# Side-chain changes in a nanobody modelled against a TNase-like domain

The target is a TNase-like domain-containing protein, or possibly one domain of it.

Target sequence: MYEYKCDITRVVDGDTVDAEIDLGFDIIFKSRIRLYGIDTPESRTSNKDEKARGKLAAKFLSDSILHADNIVVQTKLDKKGKFGRVLGVIVADDVDLNQALIDNYHAVPYTGQSKTLTAQMHQKNKEKLLELGKYEEVTD

Starting nanobody, numbered sequentially along the chain: DVQLVESGGGLVQPGGSLRLSCAASESISRSRYWAWYRQGPGEQRELVAVILRSGEAYYADSVKGRFTISRDNAKNMVYLLMSNLRPEDTAVYYCNREGEPPWGQGTQVTVSS

This is the structural model for those sequences.
Amino acid sequence: MYEYKCDITRVVDGDTVDAEIDLGFDIIFKSRIRLYGIDTPESRTSNKDEKARGKLAAKFLSDSILHADNIVVQTKLDKKGKFGRVLGVIVADDVDLNQALIDNYHAVPYTGQSKTLTAQMHQKNKEKLLELGKYEEVTD
Amino acid sequence: DVQLVESGGGLVQPGGSLRLSCAASESISRSRYWAWYRQGPGEQRELVAVILRSGEAYYADSVKGRFTISRDNAKNMVYLLMSNLRPEDTAVYYCNREGEPPWGQGTQVTVSS
Repeated sequence: MYEYKCDITRVVDGDTVDAEIDLGFDIIFKSRIRLYGIDTPESRTSNKDEKARGKLAAKFLSDSILHADNIVVQTKLDKKGKFGRVLGVIVADDVDLNQALIDNYHAVPYTGQSKTLTAQMHQKNKEKLLELGKYEEVTD
Repeated sequence: DVQLVESGGGLVQPGGSLRLSCAASESISRSRYWAWYRQGPGEQRELVAVILRSGEAYYADSVKGRFTISRDNAKNMVYLLMSNLRPEDTAVYYCNREGEPPWGQGTQVTVSS
């Protein structure tokens, strides 16, 4: 596992960002980073409830990055993401943001399990967000 | 760098019970989640159960209601209590943090009459 300083240039989705990764030696690698080991609701879907929760996840990530002084990506060696993406853990001021998304009910674990189990996990997060008053159900 | 040792497997009759244990060389409380996986002969490794840092757990449909994952942060142990075992539960069982290397050797569970 390798660790690199980086600047996040855009939050694409709750589990996807664009970054400029400092490889050292004055080499900057511009890449999309997929947050490893988690899944967030899709923010680009026709399902309005899922879209709204996906935007909440993206906002949480964006706010966390905005307030951070130092960001690093811990990349997964030999696990190049499909479509030319880096897979990694984003650490902002020593806070694991992949974990923070889980702890705040915006992400679920993702380790290759079925869509049915993943949906069950997301449903539990939705219920928690409703209970905490951090989400209001969108009827569609 | 984490060393994982699975134990508790064995040969058991259908309907029987086993308790699998996973000893980790590092504190398990730092990981985002811990999981049990299983792999039958010629099959891909599949997720069986996941436990979050909060203690909340999730199960594959094939084992829901029969298996229980738990963790003991003080002992650095993750467990899988398996009840009402069926022949299709026969596999090598692995514990892992977040589905990433290193993997332990696993523990064999064989359910046969």

All structures and outcomes described here are computed, and none has been confirmed by experiment.

## S31R

Following S31R, the target is predicted to be bound better than by the starting design. In the binder's CDR1, S31 only grazes target Q99, and the arginine finds no stable partner. Elsewhere, binder A57 and E98 gain backbone hydrogen bonds to target K124 and Y36, respectively, while binder L47 leaves target T111 and binder E100 stops resting against target Y36. Any benefit therefore seems indirect. This design becomes the incumbent, the best so far.

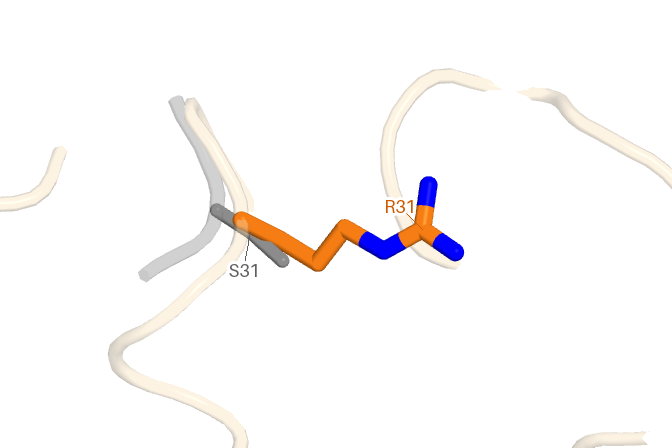
S31R, with the old side chain in gray and the new in orange; target residues, blue in these close-ups, are too distant to be drawn here. Dashes in these pictures mark polar contacts in a single prediction; the description keeps to bonds found in a majority of the models.

## R32M and Y33F

When R32M and Y33F are introduced into the incumbent, predicted binding improves. Binder R32 forms a salt bridge with target D96 but sits near the like charge of target K76. Methionine gives up both interactions, retains target N98 and Q99, and adds G37, I38 and I102, suggesting that the site suits a flexible nonpolar chain.

Binder F33 stays against target P109 and T111, although without the tyrosine hydroxyl it loses the hydrogen bonds to the backbone of target G37 and Y110. Binder L47 regains target T111, while binder E56 and A57 lose their bonds to target K124. Both CDR1 changes are carried forward, with their separate contributions unresolved.

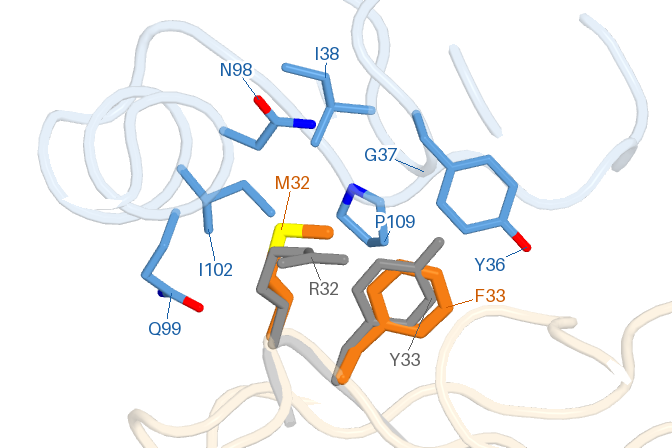
R32M and Y33F among target Y36, G37, I38, N98, Q99, I102 and P109.

## L52K, A57R and Y58E

L52K, A57R and Y58E together give a far worse predicted binder, which cannot be placed reliably on the target. In the incumbent's CDR2, L52 lies against target P109, A57 skims target K124, and Y58 covers target M121 and K124. Putting charges in place of the leucine and the ring plausibly spoils nonpolar packing, and the arginine may repel target K124. The incumbent is retained.

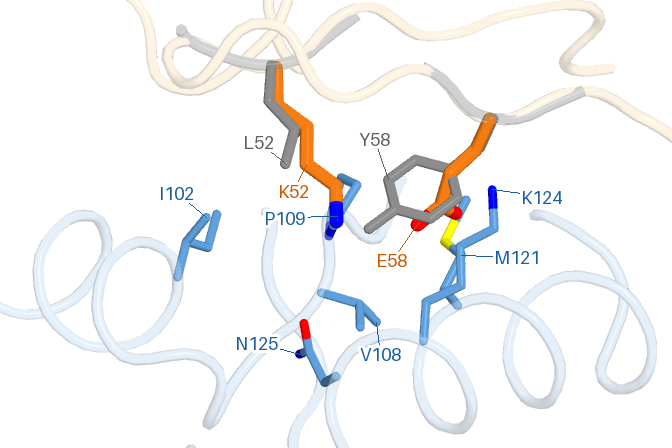
L52K and Y58E laid onto the incumbent's pose, near target P109, M121 and K124.

## R31S

With R31S, the binder is expected to bind less tightly. Restoring serine removes a positive charge that now lies near target K76, which might seem helpful. However, the serine makes no lasting contact, and the neighbouring binder M32 loses target N98 and Q99. The arginine may help to position CDR1, and it stays.

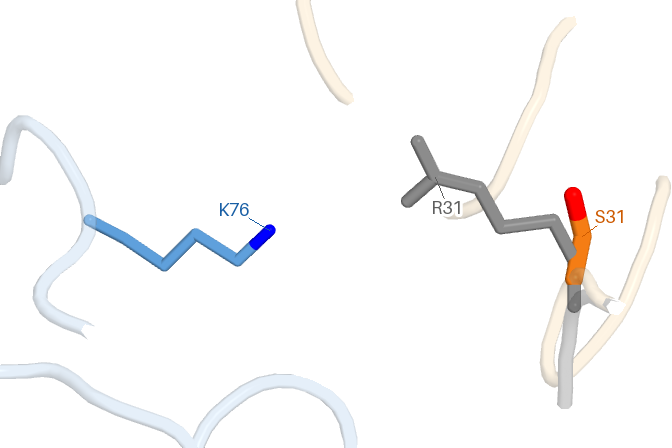
R31S beside target K76.

## E98N

Following E98N, the target is predicted to be bound far worse than by the incumbent, and the binder's placement becomes uncertain. Binder E98, in CDR3, has a backbone hydrogen bond to target Y36. Asparagine could in principle make the same bond, so the contacts do not explain the loss. The glutamate's charge or length may support the shape of the loop, and it is kept.

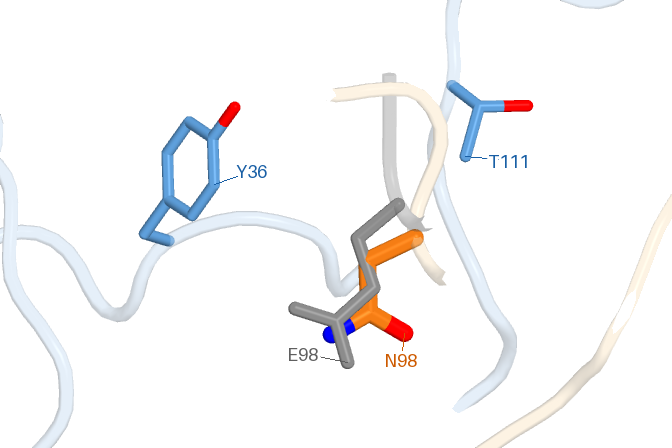
E98N near target Y36 and T111.

## F33H and E56A

When F33H and E56A are introduced, predicted binding declines sharply and no dependable complex emerges. Histidine puts a smaller, more polar ring where binder F33 meets target P109 and T111. Alanine removes the CDR2 acid E56, which here only brushes target K124 but complements its charge. Either change could be responsible, and neither is adopted.

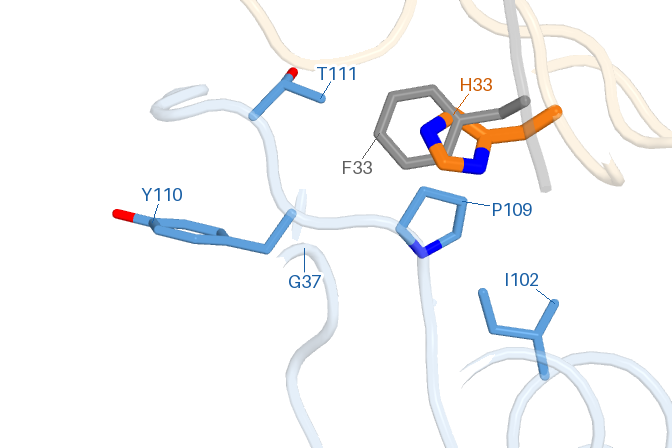
F33H among target G37, I102, P109, Y110 and T111.

## L52I and E98K

L52I with E98K yields a much weaker predicted binder, with no well-defined position on the target. Isoleucine preserves the nonpolar character of binder L52 against target P109, though it branches closer to the backbone. Lysine reverses the charge of binder E98, whose backbone bonds to target Y36. The earlier E98N result makes the lysine the likelier cause, without clearing the isoleucine. The incumbent stands.

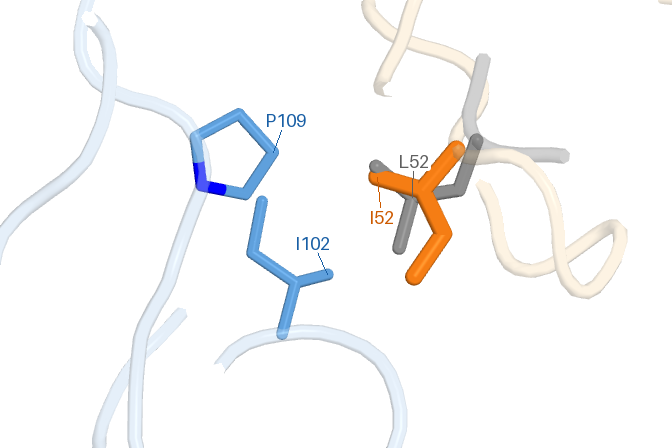
L52I beside target I102 and P109.

## S29A, R53Q and E100Y

With S29A, R53Q and E100Y, the binder is expected to bind more tightly. Binder position 29, in CDR1, has no persistent target contact as either serine or alanine. In CDR2, glutamine touches target Q99 more lightly than R53 does.

The largest difference in contacts is in CDR3. Binder E100 rests against target Y36 and K76, with a backbone hydrogen bond to the former and a salt bridge to the latter. Tyrosine gives up those bonds, still lies against both residues, and hydrogen-bonds to the backbone of target L77. Its ring suits an aromatic neighbour and the hydrocarbon stem of a lysine, so it is a plausible source of the gain, though it is not tested alone. All three changes enter the incumbent.

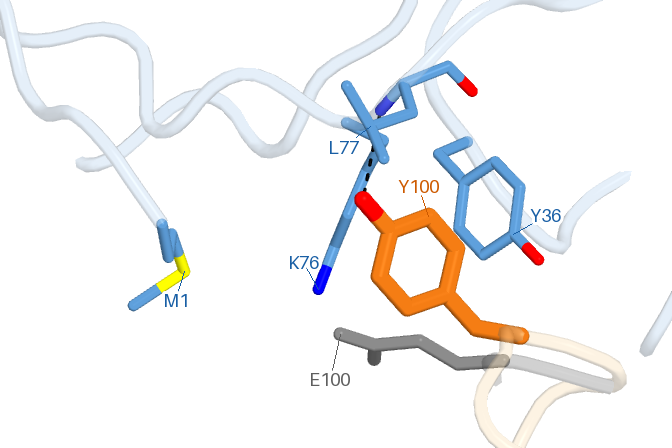
E100Y with target Y36, K76 and L77.

## R30S

Following R30S, the target is predicted to be bound about as well as by the incumbent. Neither arginine nor serine at this CDR1 position engages the target consistently, which fits the neutral result. The same substitution is costly at binder position 31, so adjacent arginines need not matter equally. The incumbent keeps R30.

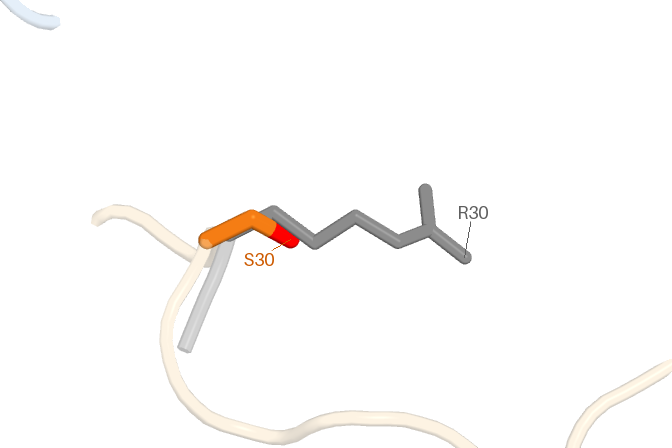
R30S, with no target residue near enough to be drawn.

## F33I, A57V and Y100D

When F33I, A57V and Y100D are introduced, predicted binding falls steeply and the model finds no convincing arrangement of the two proteins. Isoleucine replaces the binder's flat F33 ring against target G37, P109 and T111, and valine adds bulk where binder A57 grazes target K124. Aspartate could attract target K76 but lacks the surface and reach with which binder Y100 meets target Y36 and L77. The damage cannot be apportioned, and the design is set aside.

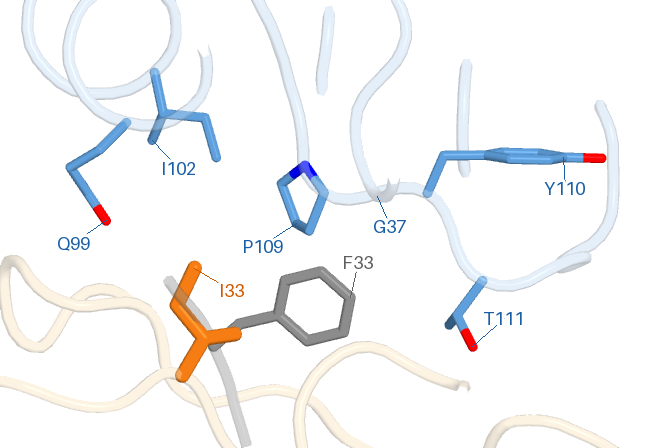
F33I laid onto the incumbent's pose, among target G37, I102, P109 and T111.

## M32L, L52T and Y100F

M32L, L52T and Y100F make a far worse predicted binder, although most contacts survive. Binder L32 keeps target G37, N98, Q99 and I102 but misses I38, which the longer methionine reaches. The smaller, more polar binder T52 still meets target P109. Binder F100 remains against target Y36 and K76 but has no hydroxyl to offer the backbone of L77.

New contacts from binder Q53, A57 and Y58 to target Q99, K124 and P109, respectively, do not compensate. Several modest losses of fit may be adding up, and the incumbent is unchanged.

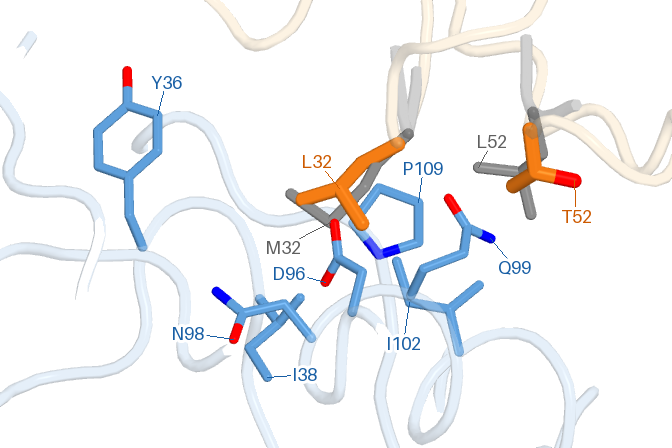
M32L and L52T near target I38, N98, Q99, I102 and P109.

## F33W, Y58F and E98L

With F33W, Y58F and E98L, the binder is expected to bind far less tightly, and its position is unresolved. Tryptophan may crowd the space that binder F33 fills beside target G37, P109 and T111. Phenylalanine keeps a ring for target M121 and K124 but drops the hydroxyl of binder Y58. Leucine removes the already sensitive binder E98 beside target Y36, so the aromatic changes cannot be judged separately. None is carried forward.

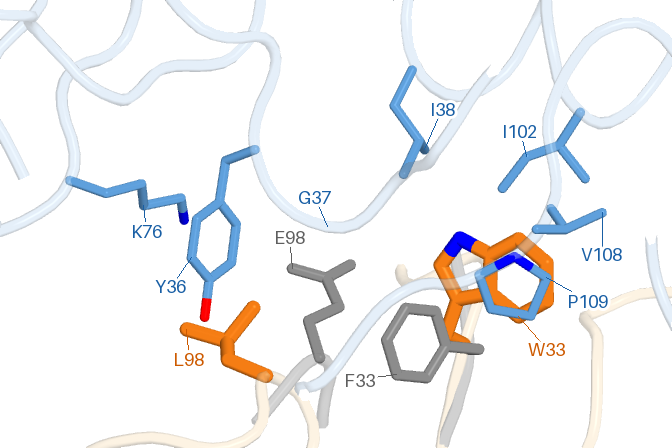
F33W and E98L laid onto the incumbent's pose, near target Y36, G37, K76 and P109.

## Q53N and E98L

Following Q53N and E98L, the target is predicted to be bound much more weakly, again without a trustworthy complex. Binder Q53 has only a marginal contact with target Q99, so shortening it seems the milder change. Suspicion falls mainly on the loss of binder E98 next to target Y36, in line with E98N. The incumbent remains.

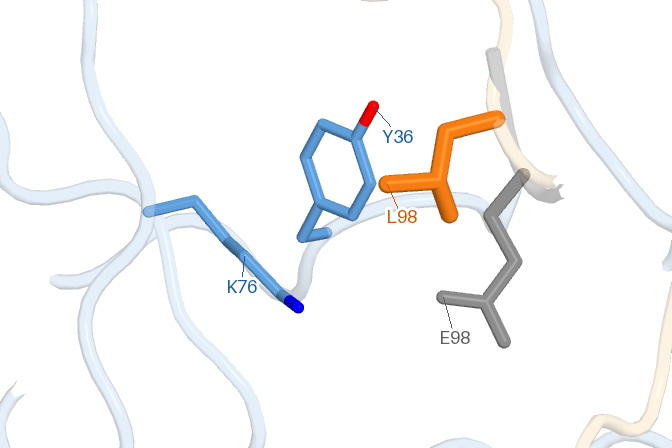
E98L laid onto the incumbent's pose, beside target Y36 and K76.

## M32R and Y100E

When M32R and Y100E restore the starting residues at these positions, predicted binding declines greatly. Binder R32 recovers its salt bridge with target D96, but loses G37 and I38 and again approaches the positive K76. Binder E100 pairs with target K76 and still touches Y36, but loses the bond to L77. Binder L47 and A57 gain contacts with target L117 and K124, respectively.

Taken together, the close fit of methionine and tyrosine appears to be worth more than these salt bridges, perhaps because charged groups must shed water to form them. The incumbent is kept.

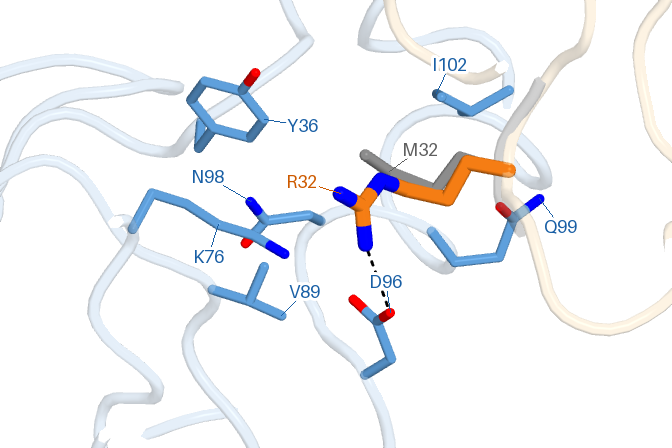
M32R among target K76, D96, N98, Q99 and I102.

## F33L

F33L produces a far worse predicted binder, for which no reliable placement is found. This change isolates the binder ring that lies against target G37, P109 and T111. Leucine is also hydrophobic, so the result suggests that the site needs the size and flat face shared by phenylalanine and the original tyrosine. F33 stays.

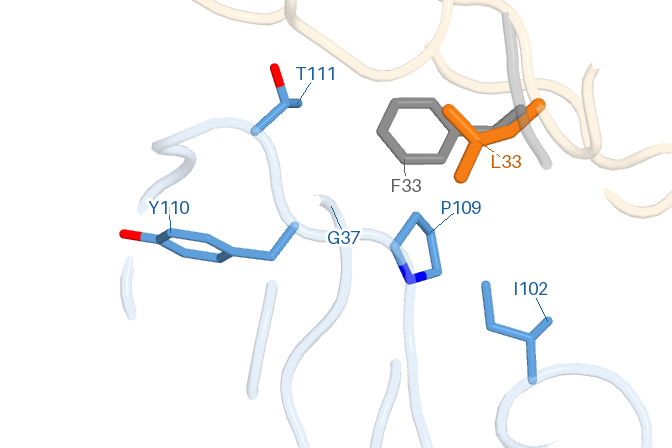
F33L laid onto the incumbent's pose, among target G37, I102, P109 and T111.

## E98Y and Y100E

With E98Y and Y100E, the binder is expected to bind far less tightly. Binder Y98 lies against target Y36 and G37 in place of the glutamate's backbone hydrogen bond. Binder E100 hydrogen-bonds to target Y36 and forms a salt bridge with K76, but does not reach L77.

The rest of the interface shifts as well. Binder M32 loses target G37, binder R31 moves away from target K76, and binder F33 and V50 gain target I102 and M121, respectively. Binder framework residue Y37 trades packing against target T111 for a bond to its backbone. Exchanging the places of ring and acid in CDR3 seems to disturb the overall fit, and the design is not adopted.

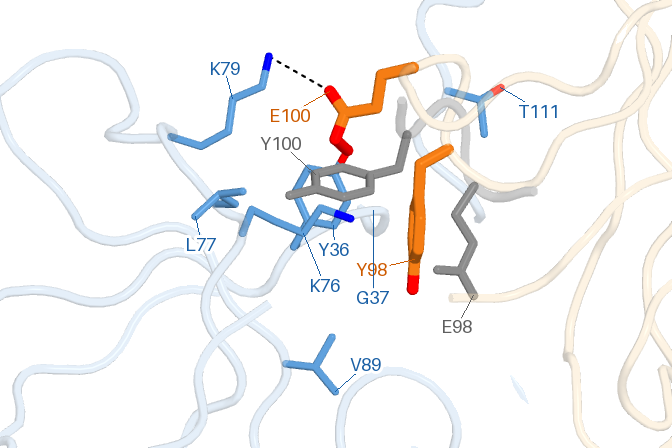
E98Y and Y100E near target Y36, G37, K76 and L77.

## Y58L

Following Y58L, the target is predicted to be bound far worse than by the incumbent, and the binding geometry becomes uncertain. Binder Y58 spreads across M121 and K124 on a target helix, and leucine probably cannot cover the same surface. The needs of ring and hydroxyl are not separated, since Y58F appears only alongside other changes. The tyrosine is retained.

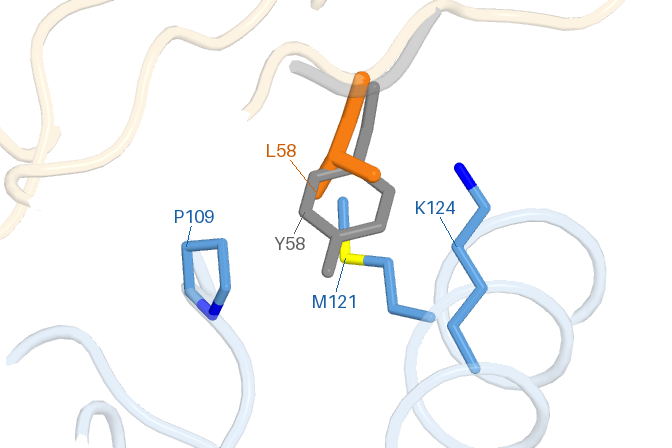
Y58L laid onto the incumbent's pose, beside target P109, M121 and K124.

## The design with S29A, S31R, R32M, Y33F, R53Q and E100Y

The best design overall carries these six changes. It is predicted to bind far better than the starting nanobody, and its interface is modelled with confidence.

Final sequence: DVQLVESGGGLVQPGGSLRLSCAASESIARRMFWAWYRQGPGEQRELVAVILQSGEAYYADSVKGRFTISRDNAKNMVYLLMSNLRPEDTAVYYCNREGYPPWGQGTQVTVSS

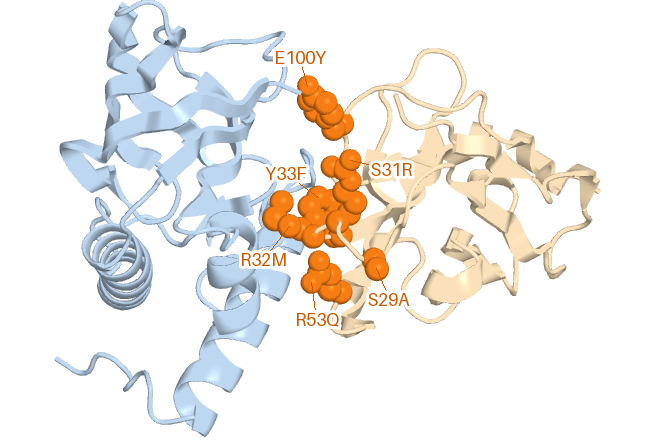
The final complex, with the target in pale blue, the binder in pale orange and the side chains that differ from the start as orange spheres.

The predictions favor an interface carried by binder positions 32, 33, 58 and 100. Position 32 suits a long, flexible, uncharged chain such as methionine, reaching target G37, I38, N98, Q99 and I102. Position 33 suits a phenyl ring against target G37, P109 and T111. Tyrosine is favored at 58, over target M121 and K124, and at 100, where it meets target Y36 and K76 and bonds to the backbone of L77. The evidence at 32 and 100 comes only from combined changes.

The predictions also favor keeping binder R31 and E98, for reasons their contacts leave unclear, while position 30 tolerates serine. Around this core, binder V50 and L52 lie against target P109, E56 pairs with target K124, and G99 joins E98 in backbone bonding to target Y36. The framework contributes too, though it is never varied: binder Y37 and L47 meet target T111, and binder D61 and K64 hydrogen-bond to target Q120.

On this evidence, a design should avoid replacing the rings at binder positions 33 and 58 with leucine, substituting E98, loading the CDR2 contact surface with new charges, or trading the close packing at 32 and 100 for salt bridges.